Q: What surface does this 63-residue minibinder cover on its target, an antibiotic biosynthesis monooxygenase from Fimbriiglobus ruber?

Target: MFVSGITATAEDGSIVGQGDPDAKATQALKNIEVDRHLDSHACHAEVIRYKIAEGWEPAFEDAYRQAQTYLAKLPHCLGYELTRCLKESNRYVLLIRWESVDGHMKGFRGSPAFQPFVALIAPFFKQIEEMEHYEPTGIELTKAA

Starting binder: STKEILAELLESLAEAIAAVRKLKRRYRRRNGGGSDSSIEKALERMEERIEELMDAVIDEMES

This is the structural model for those sequences.
């Protein structure tokens, strides 16, 4: 989906669909559906922070480079990003955006992709410092080239 | 399958160790790093035990 209809609020501060009755009605229905299913069906971000043992950073990144294939093809995974801390290069943040709690819990964990994904990352699970789930606020922007 | 159950268990253990580490950070901030309470010692033992369980699950997944 292109950004124009959804990001209209980002450019001029107006609410999405504020000049187009059909888009406004569609967005309102989506907002209502999200509110009704916030705990079980709403989008959410999974944030995992790692502190990787020094010297193991290349192996950790390689494990995720291989494991990302299982996320990339999963329809309920909306996106992911693994970032490395600039000041402490053995610290990482993984962000995974899930379409819904059911997509994460039933769609991924019940899929044939789950076990191979976990197996690749398993050696690093003890190095997880934090794991939290976040509700999107709608405040976001991605500027593409 | 058994490997799928082991993977699920390992992910559950990862959630548990993250929660334990969160509590450890909370108690260390409260005490400024100077007090060694019984709850802090229990959390350290719990963390060590969970790490041992994770090792066992990982070993079983690789066998």
């Amino acid at each position: 989906m292109f950004v124009s209809g959804i990001t209209a609020t980002a450019e001029d501060g107006s609410i999405v669909g504020q000049g187009d009755p059909d888009a406004k009605a569609t967005q309102a229905l989506k907002n209502i559906e999200v509110d009704r299913h916030l705990d079980s069906h709403a989008c959410h971000a999974e944030v995992i922070r790692y502190k990787i043992a020094e010297g193991w950073e290349p192996a950790f990144e390689d494990a995720y480079r291989q494991a990302q294939t299982y996320l990339a093809k999963l329809p309920h995974c909306l996106g992911y990003e693994l970032t490395r801390c600039l000041k402490e290069s053995n610290r990482y943040v993984l962000l995974i955006r899930w379409e819904s709690v059911d997509g994460h819990m039933k769609g991924f964990r019940g899929s044939p992709a789950f076990q191979p994904f976990v197996a690749l990352i398993a050696p690093f699970f003890k190095q997880i410092e934090e794991m939290e789930h976040y509700e999107p606020t709608g405040i976001e922007l991605t500027k593409a080239a | 399958s058994t490997k799928e159950i082991l993977a699920e268990l390992l992910e559950s253990l990862a959630e548990a160790i993250a929660a334990v580490r969160k509590l450890k950070r909370r108690y260390r901030r409260r005490n400024g790093g100077g007090s060694d309470s019984s709850i802090e010692k229990a959390l350290e033992r719990m963390e060590e035990r969970i790490e041992e369980l994770m090792d066992a699950v990982i070993d079983e997944m690789e066998s």

A: Its two helices cover a largely hydrophobic helical patch running from target F114 to F125, flanked by R109, a loop at K126 and a strand carrying E129, E130 and E132. All structures and outcomes here are a model's predictions, plausible but unverified by measurement.

Q: Is L10->K/R25->W/E51->D something I'd regret ordering?

A: Probably; predicted binding gets far worse, with no reliable pose. Lysine puts a charge where binder L10 rests on target A122 and F125, and tryptophan cannot keep R25's salt bridge to target E130.

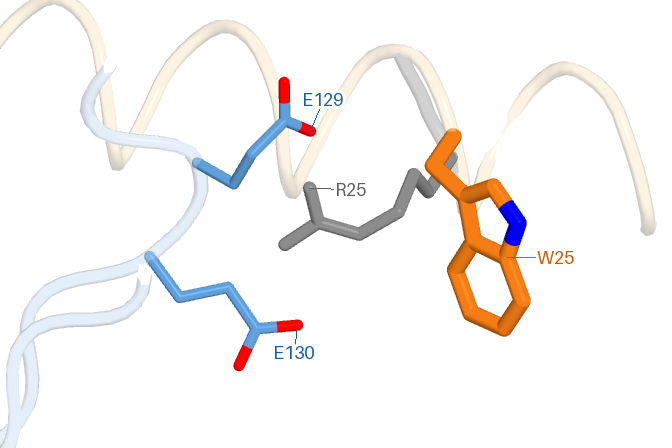
R25->W overlaid on the parent pose near target E129 and E130, with the old side chain gray, the new orange and target residues blue. These views use one predicted model apiece and draw its polar contacts as dashes; only those that persist from model to model count as bonds in the text.

Q: Would A18->D/R21->S/M54->V disrupt binding?

A: Yes, severely: the model cannot place the binder confidently. Aspartate brings a like charge beside target E130, and serine is probably too short for R21's hydrogen bonds to the backbone of target K126 and I128.

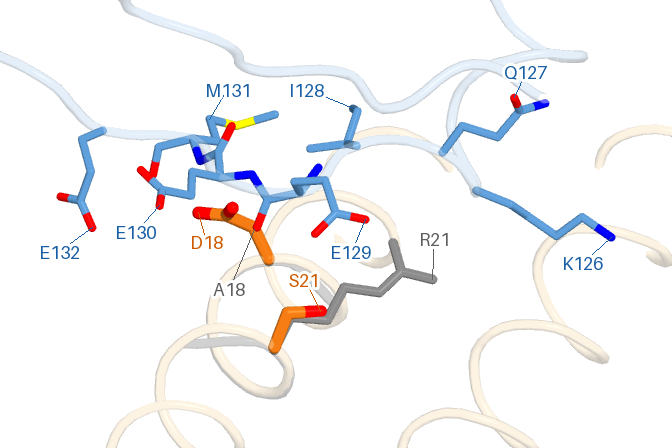
A18->D/R21->S overlaid on the parent pose, along target K126 to E132.

Q: What happens when the binder carries R21->V/R25->E?

A: Predicted binding deteriorates sharply, leaving no dependable pose. Both parent arginines donate hydrogen bonds to the target backbone, R25 at E129. Neither new side chain can, and glutamate may also repel target E130.

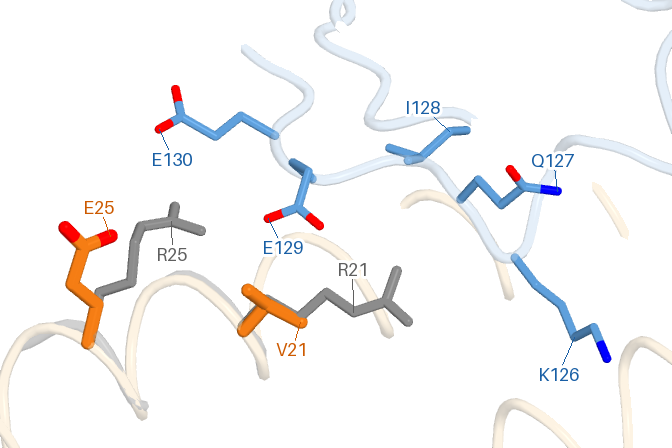
R21->V/R25->E overlaid on the parent pose, along target K126 to E130.

Q: Your verdict on R21->E/E51->F: help, hindrance or neither?

A: A large predicted hindrance, with the pose uncertain. Glutamate cannot replace arginine as a donor to backbone carbonyls, and phenylalanine removes an acid lying against target K126.

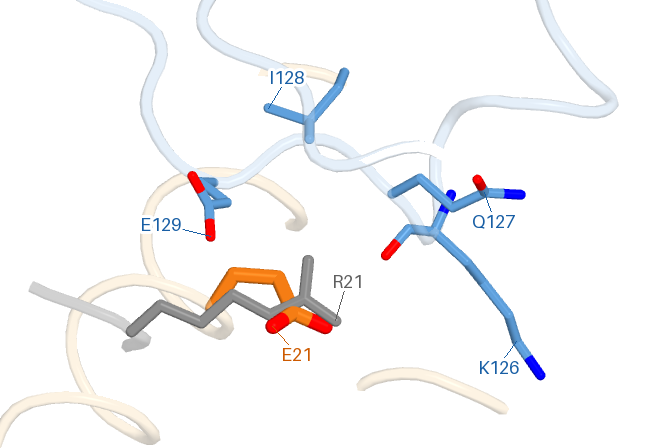
R21->E beside target K126 to E129.

Q: How would binding shift with E4->P/A18->S/R25->Y?

A: It would likely weaken. Binder S18 gains a hydrogen bond to the backbone of target M131, but Y25 loses the arginine's hold on target E129 and E130. P4 only grazes target Q115, and proline may strain the first helix.

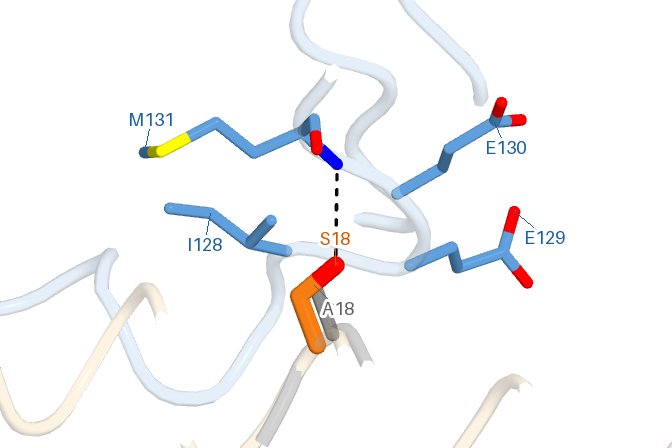
A18->S beside target I128 to M131.

Q: State how E8->Q/S12->D alters the interaction.

A: The predicted interaction is enhanced. Binder E8 only brushes target F114, whereas Q8 lies against it and hydrogen-bonds with target R109. Position 12, previously without steady contact, now forms a salt bridge to R109, while binder E15 loses its own. This becomes the parent sequence.

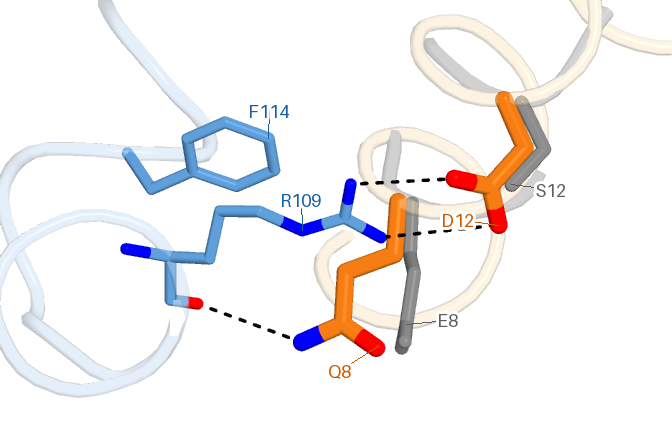
E8->Q/S12->D with target R109 and F114.

Q: Would I regret ordering E11->R/I17->V/R21->L?

A: Probably; computed binding is far worse and no pose is convincing. Arginine at 11 turns a salt bridge with target R109 into a likely repulsion, and leucine cannot make R21's backbone hydrogen bonds.

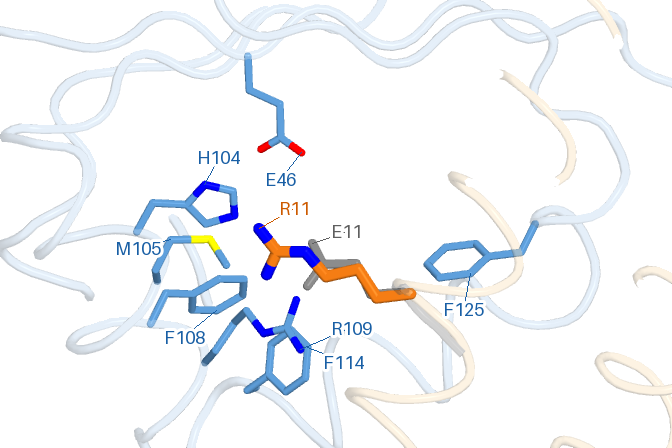
E11->R overlaid on the parent pose, near target E46, R109 and F114.

Q: Would L10->K/E51->M/D55->Y disrupt binding?

A: Yes, heavily, in the prediction, and the placement is unreliable. Lysine again intrudes on the hydrophobic patch of target V118, A122 and F125. Both acids beside target K126 also go, including its salt-bridge partner, binder D55.

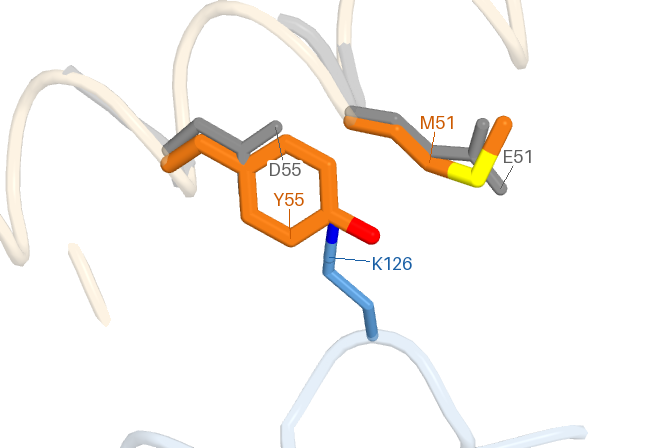
E51->M/D55->Y overlaid on the parent pose at target K126.

Q: What happens to binding with A14->R/R25->E/M54->F?

A: It probably deteriorates greatly. Binder R14 reaches a salt bridge with target E46, but L10 loses target A122 and F125, suggesting that the longer neighbour crowds it off. E25 makes no steady contact, while F54 keeps methionine's partners.

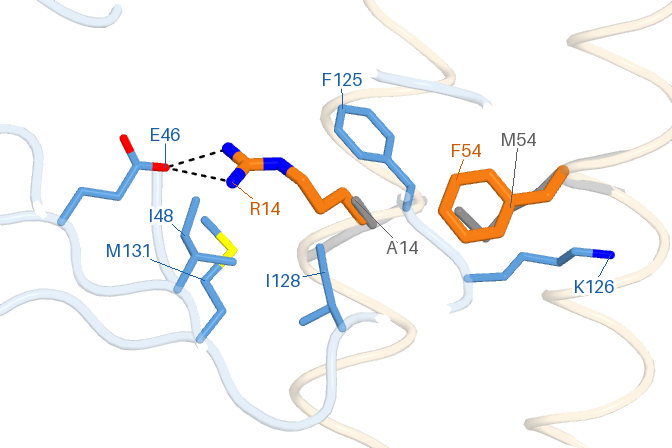
A14->R/M54->F near target E46, F125 and K126, with the old binder overlaid on the new pose.

Q: Is E4->D/Q8->L/I58->L a help, a hindrance or neither?

A: A predicted help. Binder L58 extends its contact from target A122 to P123. L8 gives up glutamine's hydrogen bonds but still lies against target R109 and F114, and position 4 remains marginal. Better hydrophobic fit may explain the gain. All three enter the parent sequence.

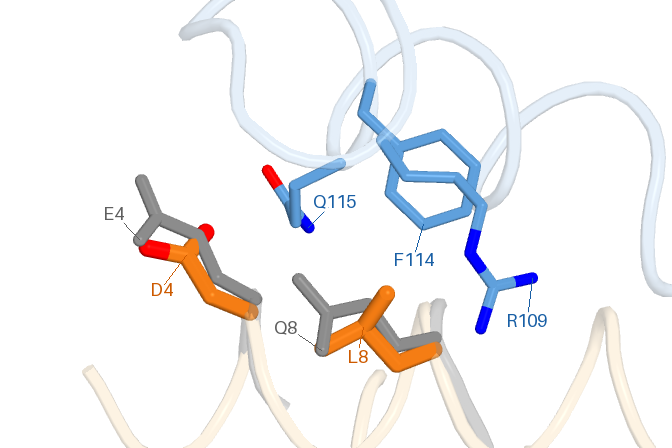
E4->D/Q8->L near target R109, F114 and Q115, with the old binder overlaid on the new pose.

Q: How would binding shift if the binder took on I5->V/E11->A/E51->M?

A: It would probably strengthen. Binder A11 keeps contact with target F114 and gives up bonds to H104 and R109, but it also removes an acid close to target E46, which may be the benefit. Binder E15 regains its bridge to R109, M51 lies along target K126, and V5 makes no steady contact. This is the new parent sequence.

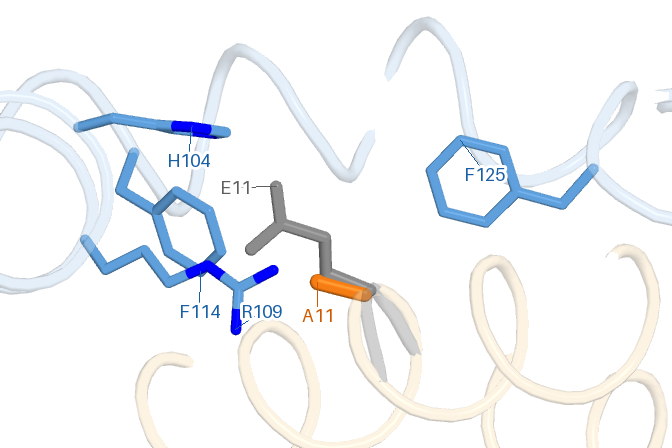
E11->A among target H104, R109, F114 and F125.

Q: State how A7->M/L8->E/L10->F alters the interaction.

A: The modelled interaction is greatly diminished. Binder M7 loses target F114, F10 loses V118, and E8 hardly reaches R109 or F114. Binder L58 and M61 also lose contacts, so the added bulk may be propping the helices off the surface.

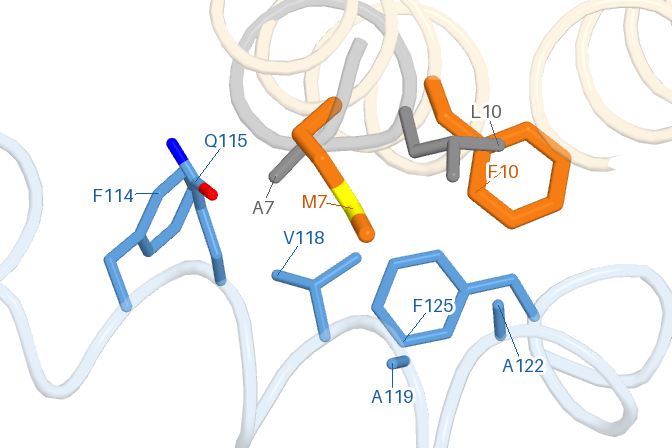
A7->M/L10->F against the target patch from F114 to F125.

Q: Is A7->E/L10->Y/K22->I an order I'd regret?

A: Probably; predicted binding falls steeply, without a settled pose. Larger, more polar side chains replace two that fit against the target's hydrophobic patch, and isoleucine cannot keep K22's salt bridge to target E132.

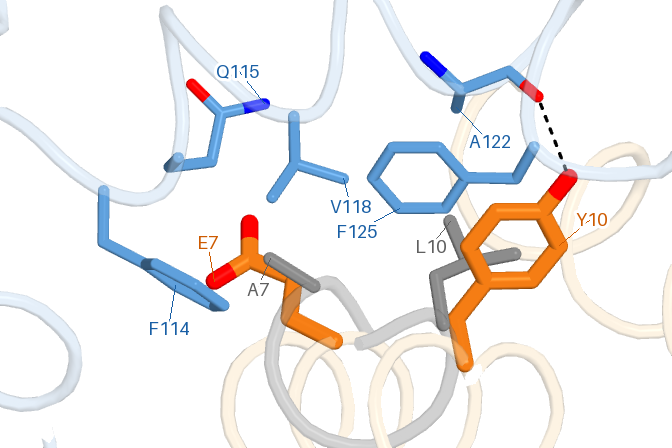
A7->E/L10->Y near target F114, V118, A122 and F125.

Q: Would L8->Q/E15->V/M54->I disrupt binding?

A: No, it is predicted to enhance it. Binder Q8 restores a hydrogen bond to the backbone of target R109, and I54 keeps contact with target F125 and K126. V15 loses its salt bridge and only skims target R109 and M131, so the contacts don't fully explain the gain. These join the parent sequence.

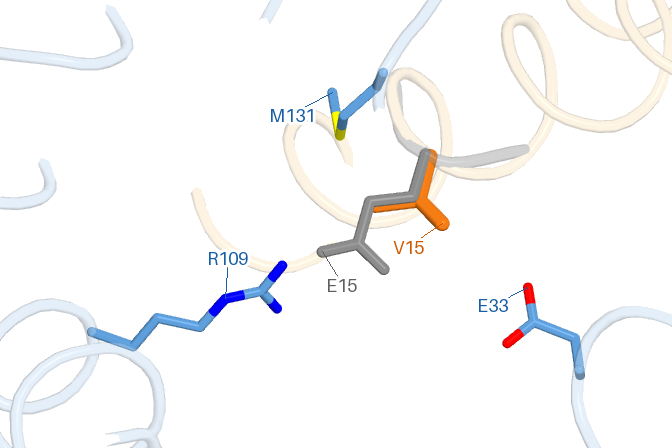
E15->V near target E33, R109 and M131, with the old binder overlaid on the new pose.

Q: What happens when the binder carries L43->R/M51->R?

A: Binding probably deteriorates sharply, and the model finds no trustworthy pose. One arginine replaces a leucine resting on target A25; the other puts a positive charge beside target K126. Either could be responsible.

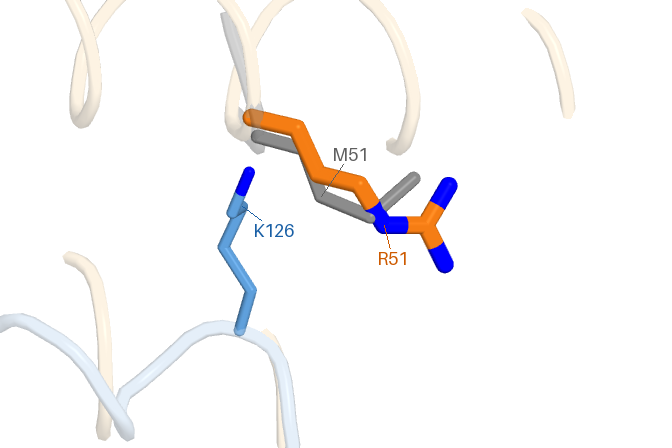
M51->R overlaid on the parent pose at target K126.

Q: And your verdict on A14->K/V15->K/L58->Y?

A: A large predicted hindrance, with no secure placement. Binder K14 may crowd target F125, K15 may repel target R109, and tyrosine may be too bulky for leucine's place on target A122 and P123.

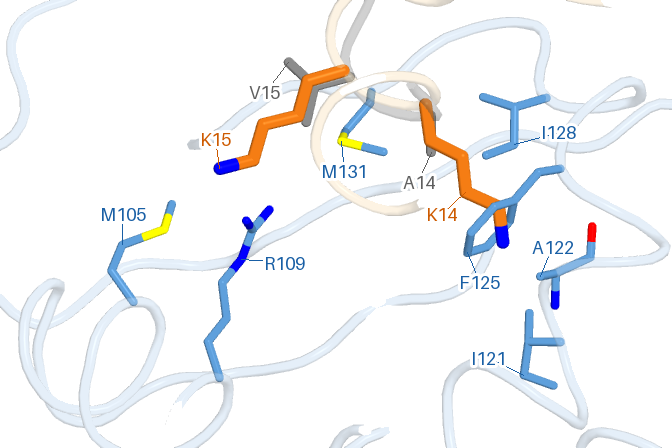
A14->K/V15->K overlaid on the parent pose, near target R109, F125 and M131.

Q: How would binding shift with Q8->L/A14->I/R21->H?

A: It would likely weaken greatly. The pose moves: binder I14 reaches target V118, while A7 loses V118 and Q115, and L8 has no steady contact. H21 keeps only the backbone hydrogen bond to target I128. Since leucine at 8 suited an earlier parent sequence, the other two mutations are likelier causes.

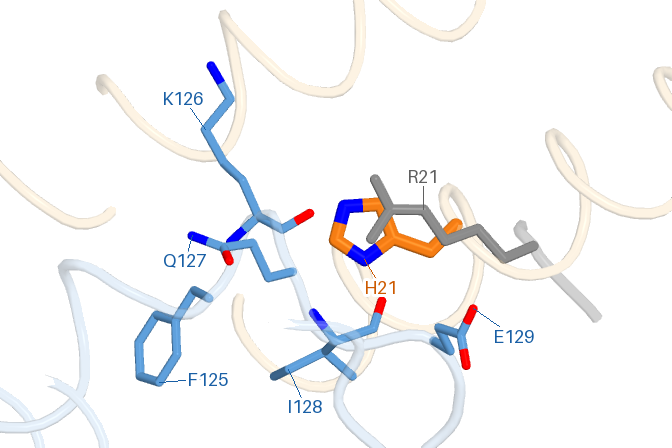
R21->H beside target F125 to E129.

Q: Which design comes out best?

A: The one made by the L8->Q/E15->V/M54->I step. It is predicted to bind far better than the start, with a confidently modelled interface.

Final binder: STKDVLAQLLADLAVAIAAVRKLKRRYRRRNGGGSDSSIEKALERMEERIMELIDAVLDEMES

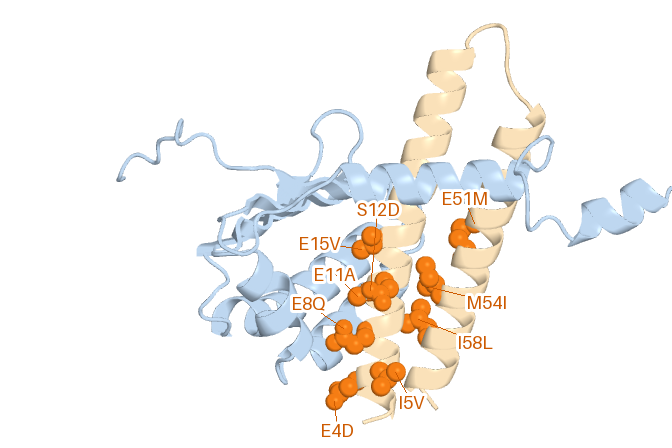
The final complex, with the target pale blue, the binder pale orange and side chains that differ from the start as orange spheres.

Q: So what does this target want from a binder?

A: Every step combines mutations, so individual preferences are inferred. The predictions favor a close hydrophobic fit on target F114 to F125: small alanines at binder 7 and 14, leucine at 10, and aliphatic side chains at 54 and 58. Around target R109 they favor binder D12 for a salt bridge and glutamine or leucine at 8, with alanine serving at 11.

Along the target's loop and strand, they favor binder R21 and R25 as donors to the backbone and K22 opposite target E132, while binder D55 and M51 flank target K126. The final model also rests binder V20, L23, I39, L43 and M46 on the target helix from P21 to I32, a patch these steps scarcely test.

The predictions argue against bulk at binder 7 and 14, charged or aromatic residues at 10, replacing R21 or R25, and positive charges facing target R109 or K126.